Binding this site on the Weissella RnhA_2 protein means covering the exposed face of a β-sheet, where nonpolar and polar side chains lie together, while also accommodating the charges and backbone groups around its rim. The starting design is a helical minibinder of 71 residues. All structures and binding outcomes here are predicted by computation, and none is measured.

Target sequence: MLIKLYADAATQGNPGPSGAGIVIVRDGTQSQQYEYLGDMTNHEAEFAATILAFEHLATLADAGDTVMFYTDSKLVADSIGKSYAKRYPAQIDRLMTLIDRYPIVLTTWIPDRQNQGAHQLALQAIHKRTK

Starting binder: QDELERFAEKLLIALLEAFSRSSSRSNLERILRQVRRVLKKFARTNGSGDADRFYRYVVERFLERLERRRQ

Structure prediction before any mutation:
């Protein structure tokens, strides 16, 4: 089965309150999740949102599924492509561990206008935070 | 090695899908690094020394599809 996974982060300020937005499309079914991340920089939030996206995917995916991951973060896309992030070693190590659960994961950078669903969910995470 | 061949075909389909979404040079470089990593992992898990041959196979088939588009 081919799964499409989208993730984005939103940060108000830099650093500031941050949220994650996650969209999973599998076999015509769409799931949407959002989660408040706390205060962090925009790049920390981009990694955190991506890690959460793959953690949520694990609850829906089967072992044989092919994953197409889409992000508008060039930092995240480049880091996955190299399996390395000089300034975010713990984050990329965790992320590659999650990715390695699947036989095939391909990550593609997309412009932000193509990731608006995940972005709006990330904003909702910030707006609906009570604590 | 039917299992390796089937896996390489799945990977080619995924590669073509990823490229159709974005054909930028940067995305191609990212995608091809990931393809190589995926095949090395598969070969390691299945005890095969054919990862480089299957990488060449996948890349050659991908480039053939791109060349057909140019004609």
């Amino acid at each position: 089965m081919l799964i499409k996974l989208y993730a984005d982060a939103a940060t108000q300020g830099n650093p500031g309150p941050s949220g994650a937005g996650i969209v999973i499309v599998r076999d015509g079914t769409q799931s949407q999740q959002y989660e408040y991340l706390g205060d962090m920089t925009n790049h920390e939030a981009e990694f955190a949102a991506t890690i959460l996206a793959f953690e949520h995917l694990a609850t829906l995916a089967d072992a044989g599924d092919t994953v197409m991951f889409y992000t508008d973060s060039k930092l995240v896309a480049d880091s996955i492509g190299k399996s390395y992030a000089k300034r975010y070693p713990a984050q990329i190590d965790r992320l590659m561990t999650l990715i390695d659960r699947y036989p095939i994961v391909l990550t593609t950078w997309i412009p932000d206008r193509q990731n608006q669903g995940a972005h709006q969910l990330a904003l909702q995470a910030i707006h609906k935070r009570t604590k | 090695q039917d299992e390796l061949e089937r896996f390489a075909e799945k990977l080619l389909i995924a590669l073509l899908e990823a490229f159709s979404r974005s054909s930028s040079r940067s995305n191609l470089e990212r995608i091809l690094r990931q393809v190589r990593r995926v095949l090395k992992k598969f070969a390691r898990t299945n005890g095969s020394g054919d990862a480089d041959r299957f990488y060449r196979y996948v890349v050659e088939r991908f480039l053939e599809r791109l060349e057909r588009r140019r004609q």

Each step edits the reference, meaning the best binder so far, and its edits are carried forward only if they improve on it.

Step 1 makes S22L and Q34S. Loop residue S22 grazes target T108 and W109, while Q34 in helix 2 lies against target L106 and T107 and hydrogen-bonds to the T107 backbone. The variant is predicted to bind more weakly than the reference. L22 finds no steady partner, and S34 keeps the bond but stops packing against T107. Either change could be responsible.

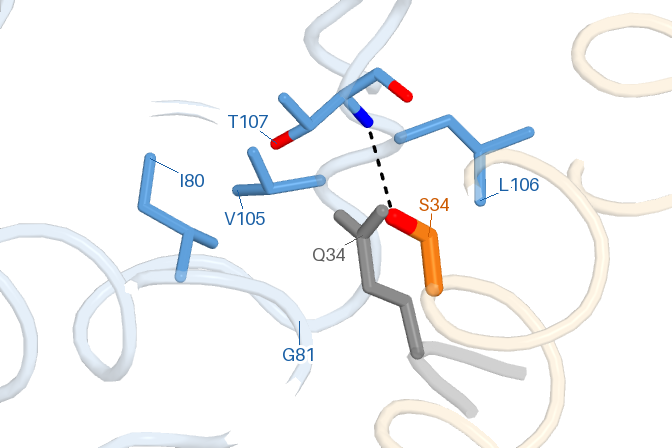
Q34S near target L106 and T107, with the old side chain gray, the new one orange and target residues blue. These views use one predicted model apiece and draw its polar contacts as dashes; only those that persist from model to model count as bonds in the text.

Step 2 makes R21H and R33Y. R21 in helix 1 hydrogen-bonds to target Y6 and Q114 and rests on Y70; R33 in helix 2 skims target G81 and K82. With these edits, predicted binding is greatly diminished. H21 retains only the Y70 contact, and Y33 settles against G81 and K82. The lost bonds are one possible cause, but the new rings may themselves fit poorly.

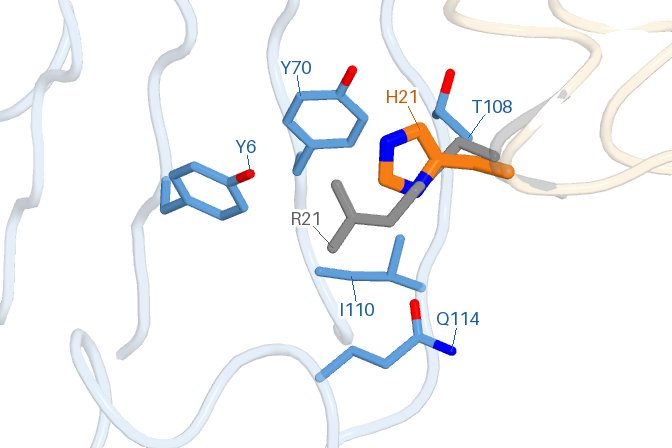
R21H beside target Y6, Y70 and Q114.

Step 3 makes R30F and V38T in helix 2. R30 contacts target A77 and forms a salt bridge with D78, and V38 lightly touches target P103 to V105. According to the prediction, the binder holds the target about as well as before. F30 lies against target A77, G81 and T107, and T38 remains marginal. New packing may offset the lost salt bridge.

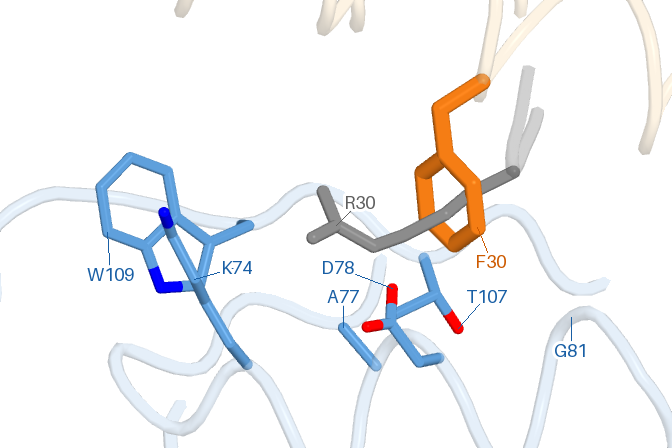
R30F among target A77, D78, G81 and T107.

Step 4 makes A18N and K41I. A18 in helix 1 brushes target M68 and T108, and K41 in helix 2 hydrogen-bonds to the target D100 backbone. The pair is notable for severely impairing predicted binding. The binder can no longer be placed confidently. Isoleucine cannot supply lysine's side-chain bond, and asparagine may be awkward against the sheet.

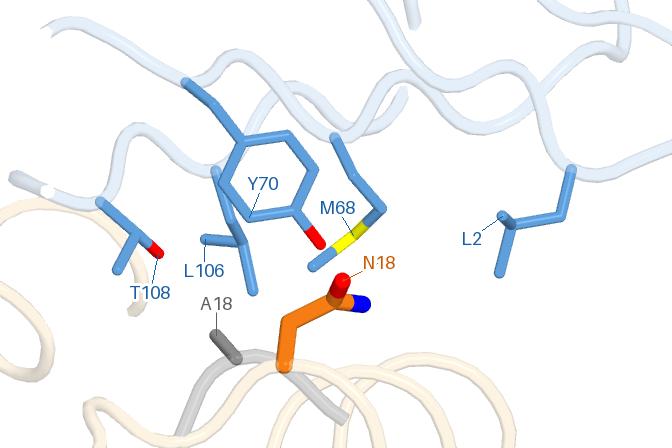
A18N near target M68 and T108, with the variant laid onto the earlier design's pose.

Step 5 makes E17M and V35L. E17 in helix 1 forms a salt bridge with target K4 and contacts M68; V35 in helix 2 just reaches target L106. In this model, the edits leave the binder far worse at binding. M17 meets target L2, L35 has no steady contact, and binder F7 and N27 lose some packing. The larger leucine may shift how the helices sit.

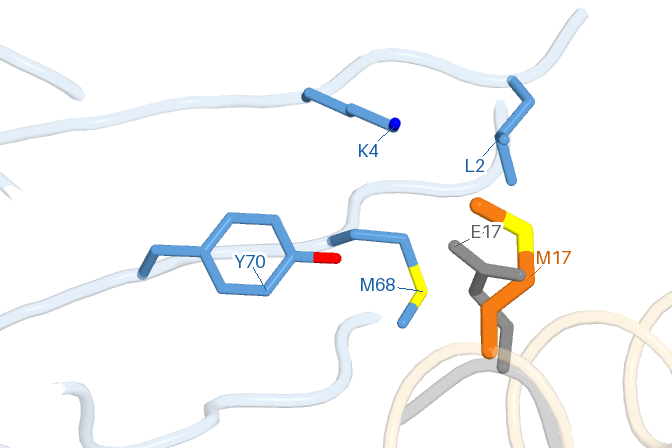
E17M near target L2, K4 and M68.

Step 6 makes L15I and E17F in helix 1, where L15 grazes target L106 and E17 engages target K4 and M68. The variant is computed to be a worse binder than the reference. I15 stays peripheral, and F17 trades both of glutamate's contacts for target L2. A rigid ring may fit poorly here, although its effect is not isolated.

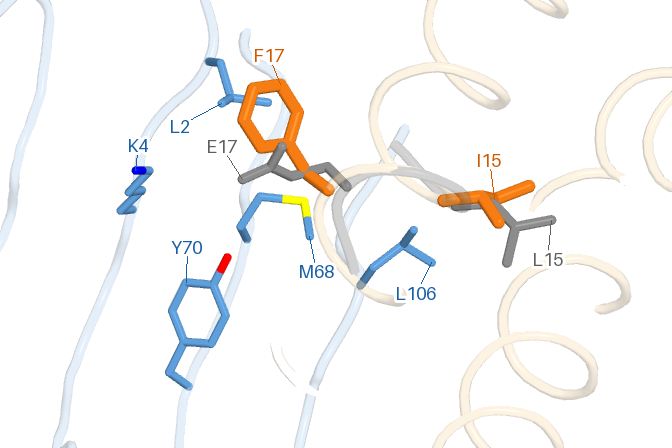
E17F and L15I near target L2, K4, M68 and L106.

Step 7 makes R30N and I31V in helix 2. R30 engages target A77 and D78, and I31 skims target L106 to T108. This variant is a stronger predicted binder and becomes the reference. N30 hydrogen-bonds to the A77 backbone, V31 remains in light contact, and binder Q34 shifts its packing from target L106 to G81. The shorter side chains may seat the helix better, but neither can be credited alone.

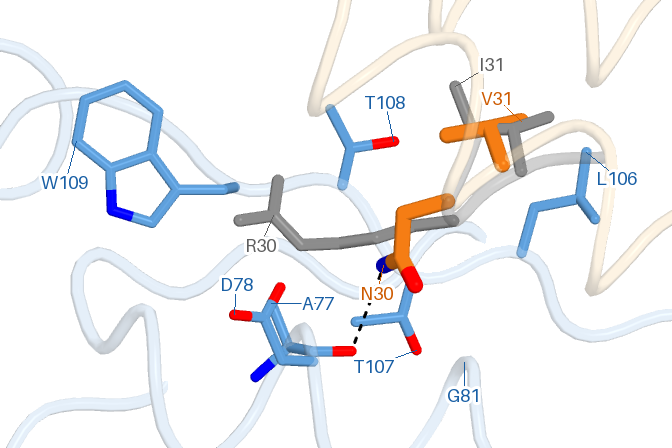
R30N and I31V near target A77, D78, G81 and L106 to T108.

Step 8 makes L11F and L15E in helix 1. L11 rests on target I104 and L106, and L15 brushes L106. In their presence, modelled binding falls sharply. No reliable arrangement of the complex emerges. Added bulk, or a charge beside this nonpolar patch, could account for the loss.

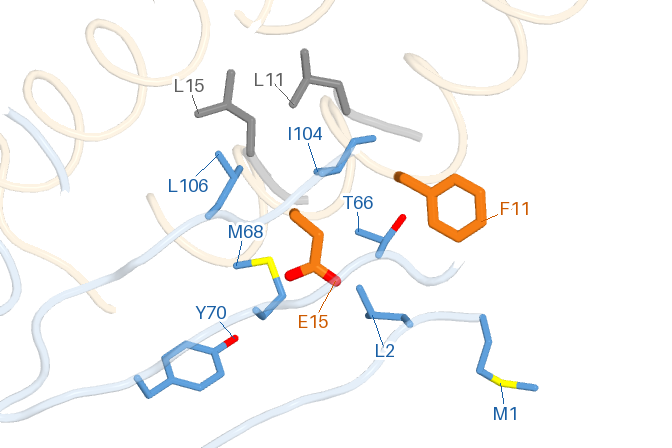
L11F and L15E near target I104 and L106, with the variant laid onto the earlier design's pose.

Step 9 makes A18W and N27M. A18 lightly touches target M68 and T108, and N27 in helix 2 hydrogen-bonds to the target W109 backbone. The prediction has the binder holding the target less well. W18 packs against both neighbors and bonds to T108, but M27 only leans on W109, and binder L11 and V35 lose their packing with target L106. The losses apparently outweigh the tryptophan's new contacts.

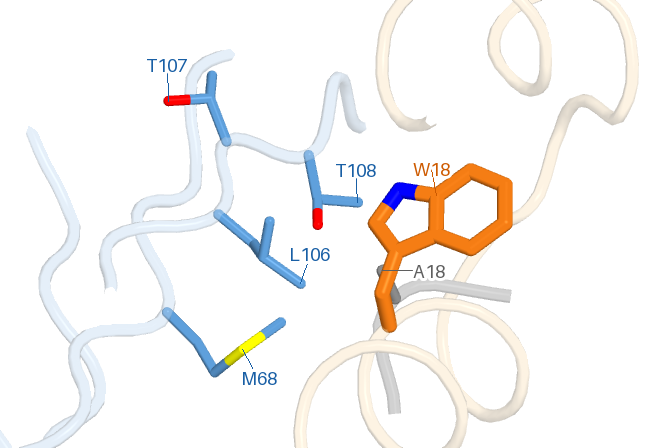
A18W beside target M68 and T108.

Step 10 makes E17D and R21E, replacing the binder's polar partners for target K4, Y6 and Q114. The combination is of interest because it impairs predicted binding. D17 makes only glancing contacts, and E21 keeps just the packing with target Y70. Two carboxylates without partners may be costly to draw out of water.

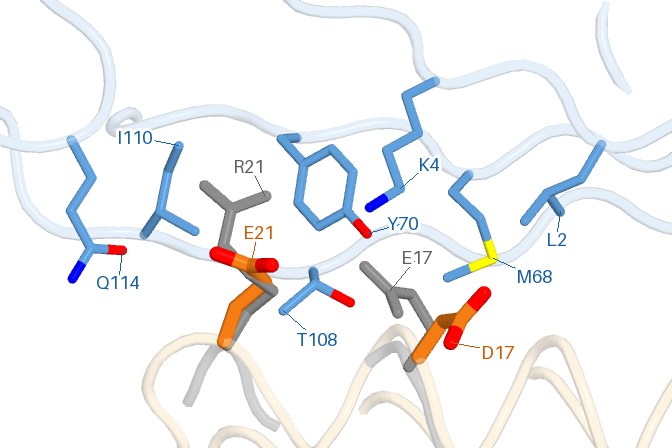
R21E and E17D near target K4, M68, Y70 and Q114.

Step 11 makes V35F and K41Y. V35 now sits against target L106, and K41 bonds to the backbone of target D100 and Y102. In the model, the binder is left much worse at binding. Its placement becomes uncertain, so new contacts cannot be assigned. Crowding at position 35 and loss of the lysine's bonds are both plausible causes.

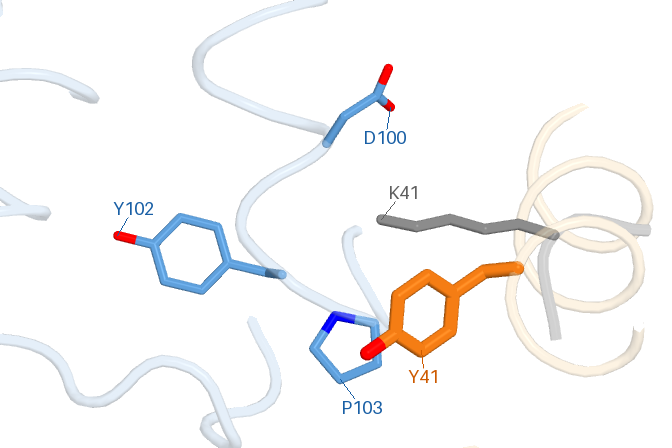
K41Y near target D100, Y102 and P103.

Step 12 makes E17A and R21A, at the positions that pair with target K4 and bond to target Y6 and Q114. The variant is predicted to be about as good a binder as the reference, which stays in place. A17 still contacts target M68, and A21 target Y70. The polar contacts therefore seem dispensable, suggesting that the earlier losses owe more to the residues introduced than to the bonds removed.

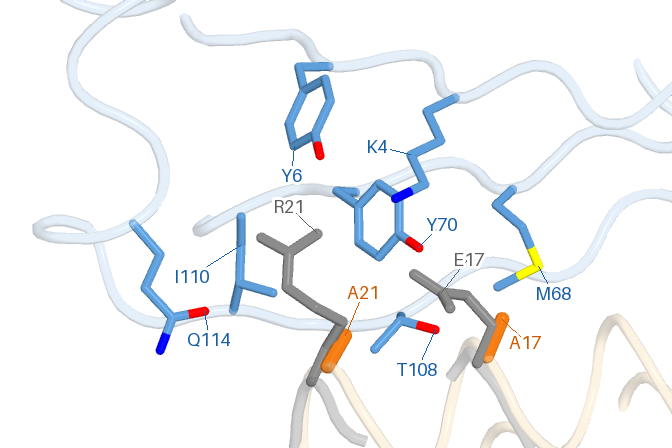
R21A and E17A near target K4, Y6, M68, Y70 and Q114.

Step 13 makes E17M and S22N. E17 engages target K4 and M68, and S22 grazes target T108 and W109. The variant is a stronger binder in the prediction and becomes the reference. M17 spans target L2 and M68, N22 hydrogen-bonds to the W109 backbone, and binder V31 and R37 gain packing with target L106 and M96, respectively. Flexible nonpolar contact and an added backbone bond may both help. Because E17M also appears in step 5, V35L is the likelier cause of that loss, though the reference has since changed.

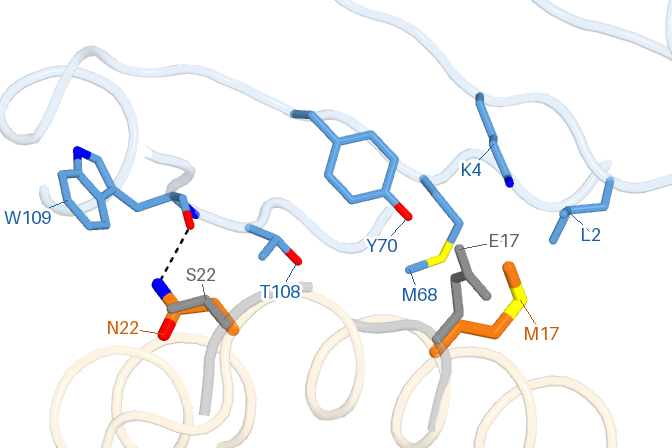
E17M and S22N near target L2, M68, T108 and W109.

Step 14 makes N27H and V38A. N27 bonds to the target W109 backbone, and V38 skims target P103 to V105. With these edits, computed binding is diminished. H27 rests on W109 without bonding, A38 only brushes P103, and binder N22 also loses its W109 bond. Histidine may disturb the fit along this strand.

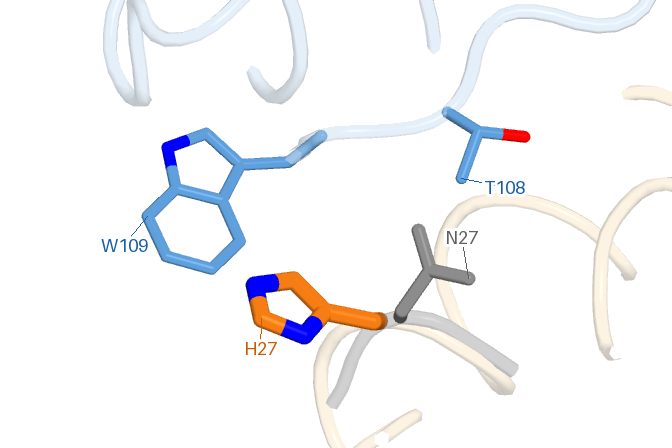
N27H beside target T108 and W109.

Step 15 makes A18S and N27H, where alanine grazes target M68 and T108 and asparagine bonds to target W109. According to the prediction, the binder's hold weakens. S18 adds no contact, H27 scarcely reaches W109, and binder R21 loses its contacts with target Y6, Y70 and Q114. The missing backbone bond is again a likely contributor.

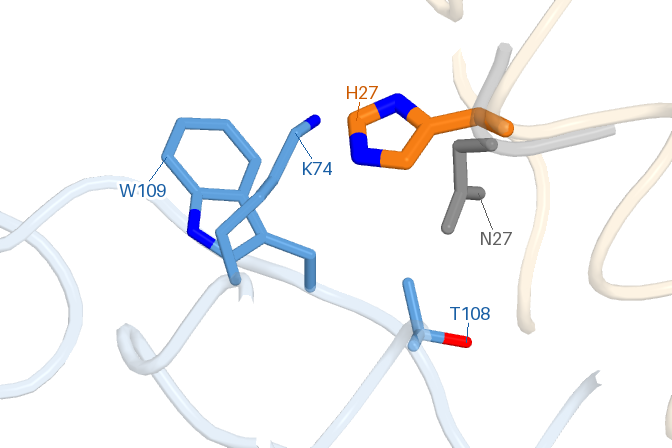
N27H near target K74, T108 and W109.

Step 16 makes S26E and N27H in helix 2. S26 brushes target K74, next to the bond between N27 and target W109. This pair merits attention for reducing predicted binding. E26 forms no steady salt bridge with K74, and H27 lies against target T108. Binder R37 exchanges its salt bridge with target D100 for backbone bonds to I80 and G81, which suggests that the helix shifts.

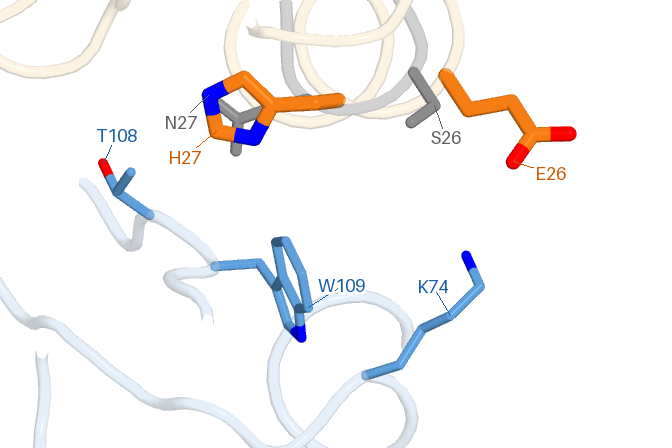
N27H and S26E near target K74, T108 and W109.

Step 17 makes N27H and K41L, replacing side chains that bond to the target backbone at W109 and at D100 and Y102. In this model, the binder is far worse at binding. No dependable placement is found, perhaps because helix 2 loses an anchor near each end.

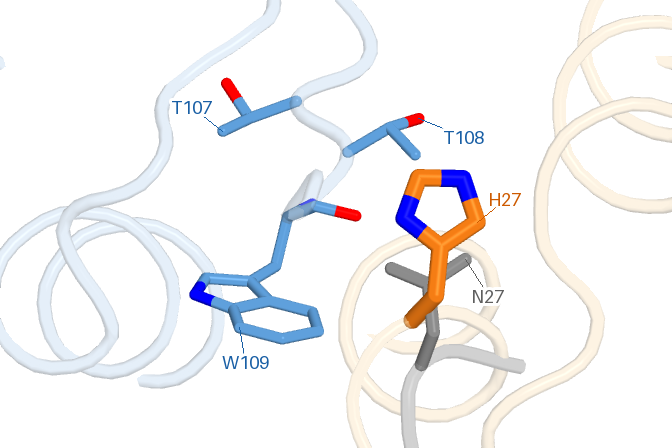
N27H near target T107 to W109, with the variant laid onto the earlier design's pose.

Step 18 makes N27H and R69M. N27 bonds to target W109, whereas R69 in helix 3 has no lasting target contact. The variant is computed to be a worse binder than the reference. M69 likewise finds no partner, H27 merely packs against W109, and binder R21 and N22 lose their hydrogen bonds to the target. With position 69 outside the interface, histidine is the probable cause.

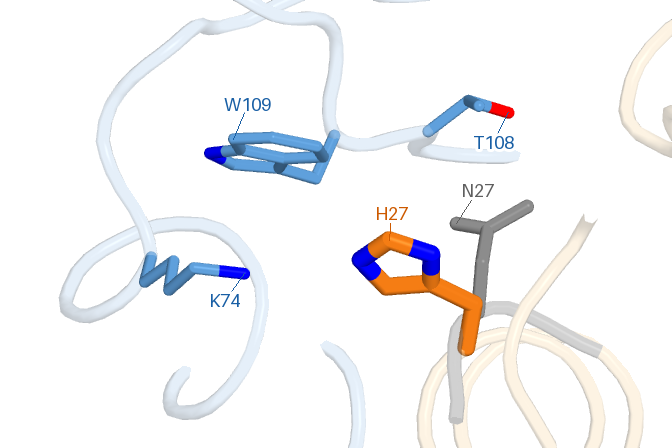
N27H beside target K74, T108 and W109.

The best design is the step 13 variant, carrying E17M, S22N, R30N and I31V. It is predicted to bind far better than the start, and its interface is modelled with confidence.

Final binder: QDELERFAEKLLIALLMAFSRNSSRSNLENVLRQVRRVLKKFARTNGSGDADRFYRYVVERFLERLERRRQ

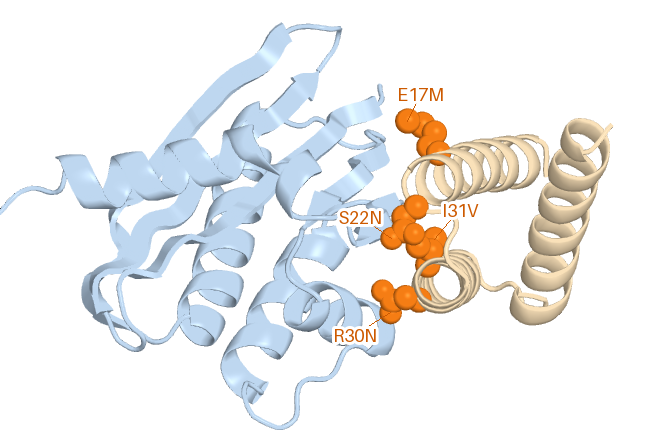
The final complex, with the target pale blue, the binder pale orange and side chains that differ from the start as orange spheres.

The predictions favor side chains that hydrogen-bond to this target's backbone: binder N22 and N27 to W109, N30 to A77, Q34 to T107, and K41 to D100 and Y102. Every variant replacing N27 loses predicted binding, and every one replacing K41 loses it severely, although each carries a second edit. Binder R37 adds a bond to target S83 and a salt bridge with D100.

Across the sheet, the predictions favor nonpolar contact, with binder F7 and L11 on target I104, binder A14, V31 and V35 on target L106, and a flexible M17 on target L2 and M68. The charged residues originally at binder positions 17, 21 and 30 appear replaceable. The paired edits argue against greater bulk at binder positions 11, 18 and 35, acidic residues at 15 and 21, and giving up a backbone hydrogen bond for packing alone.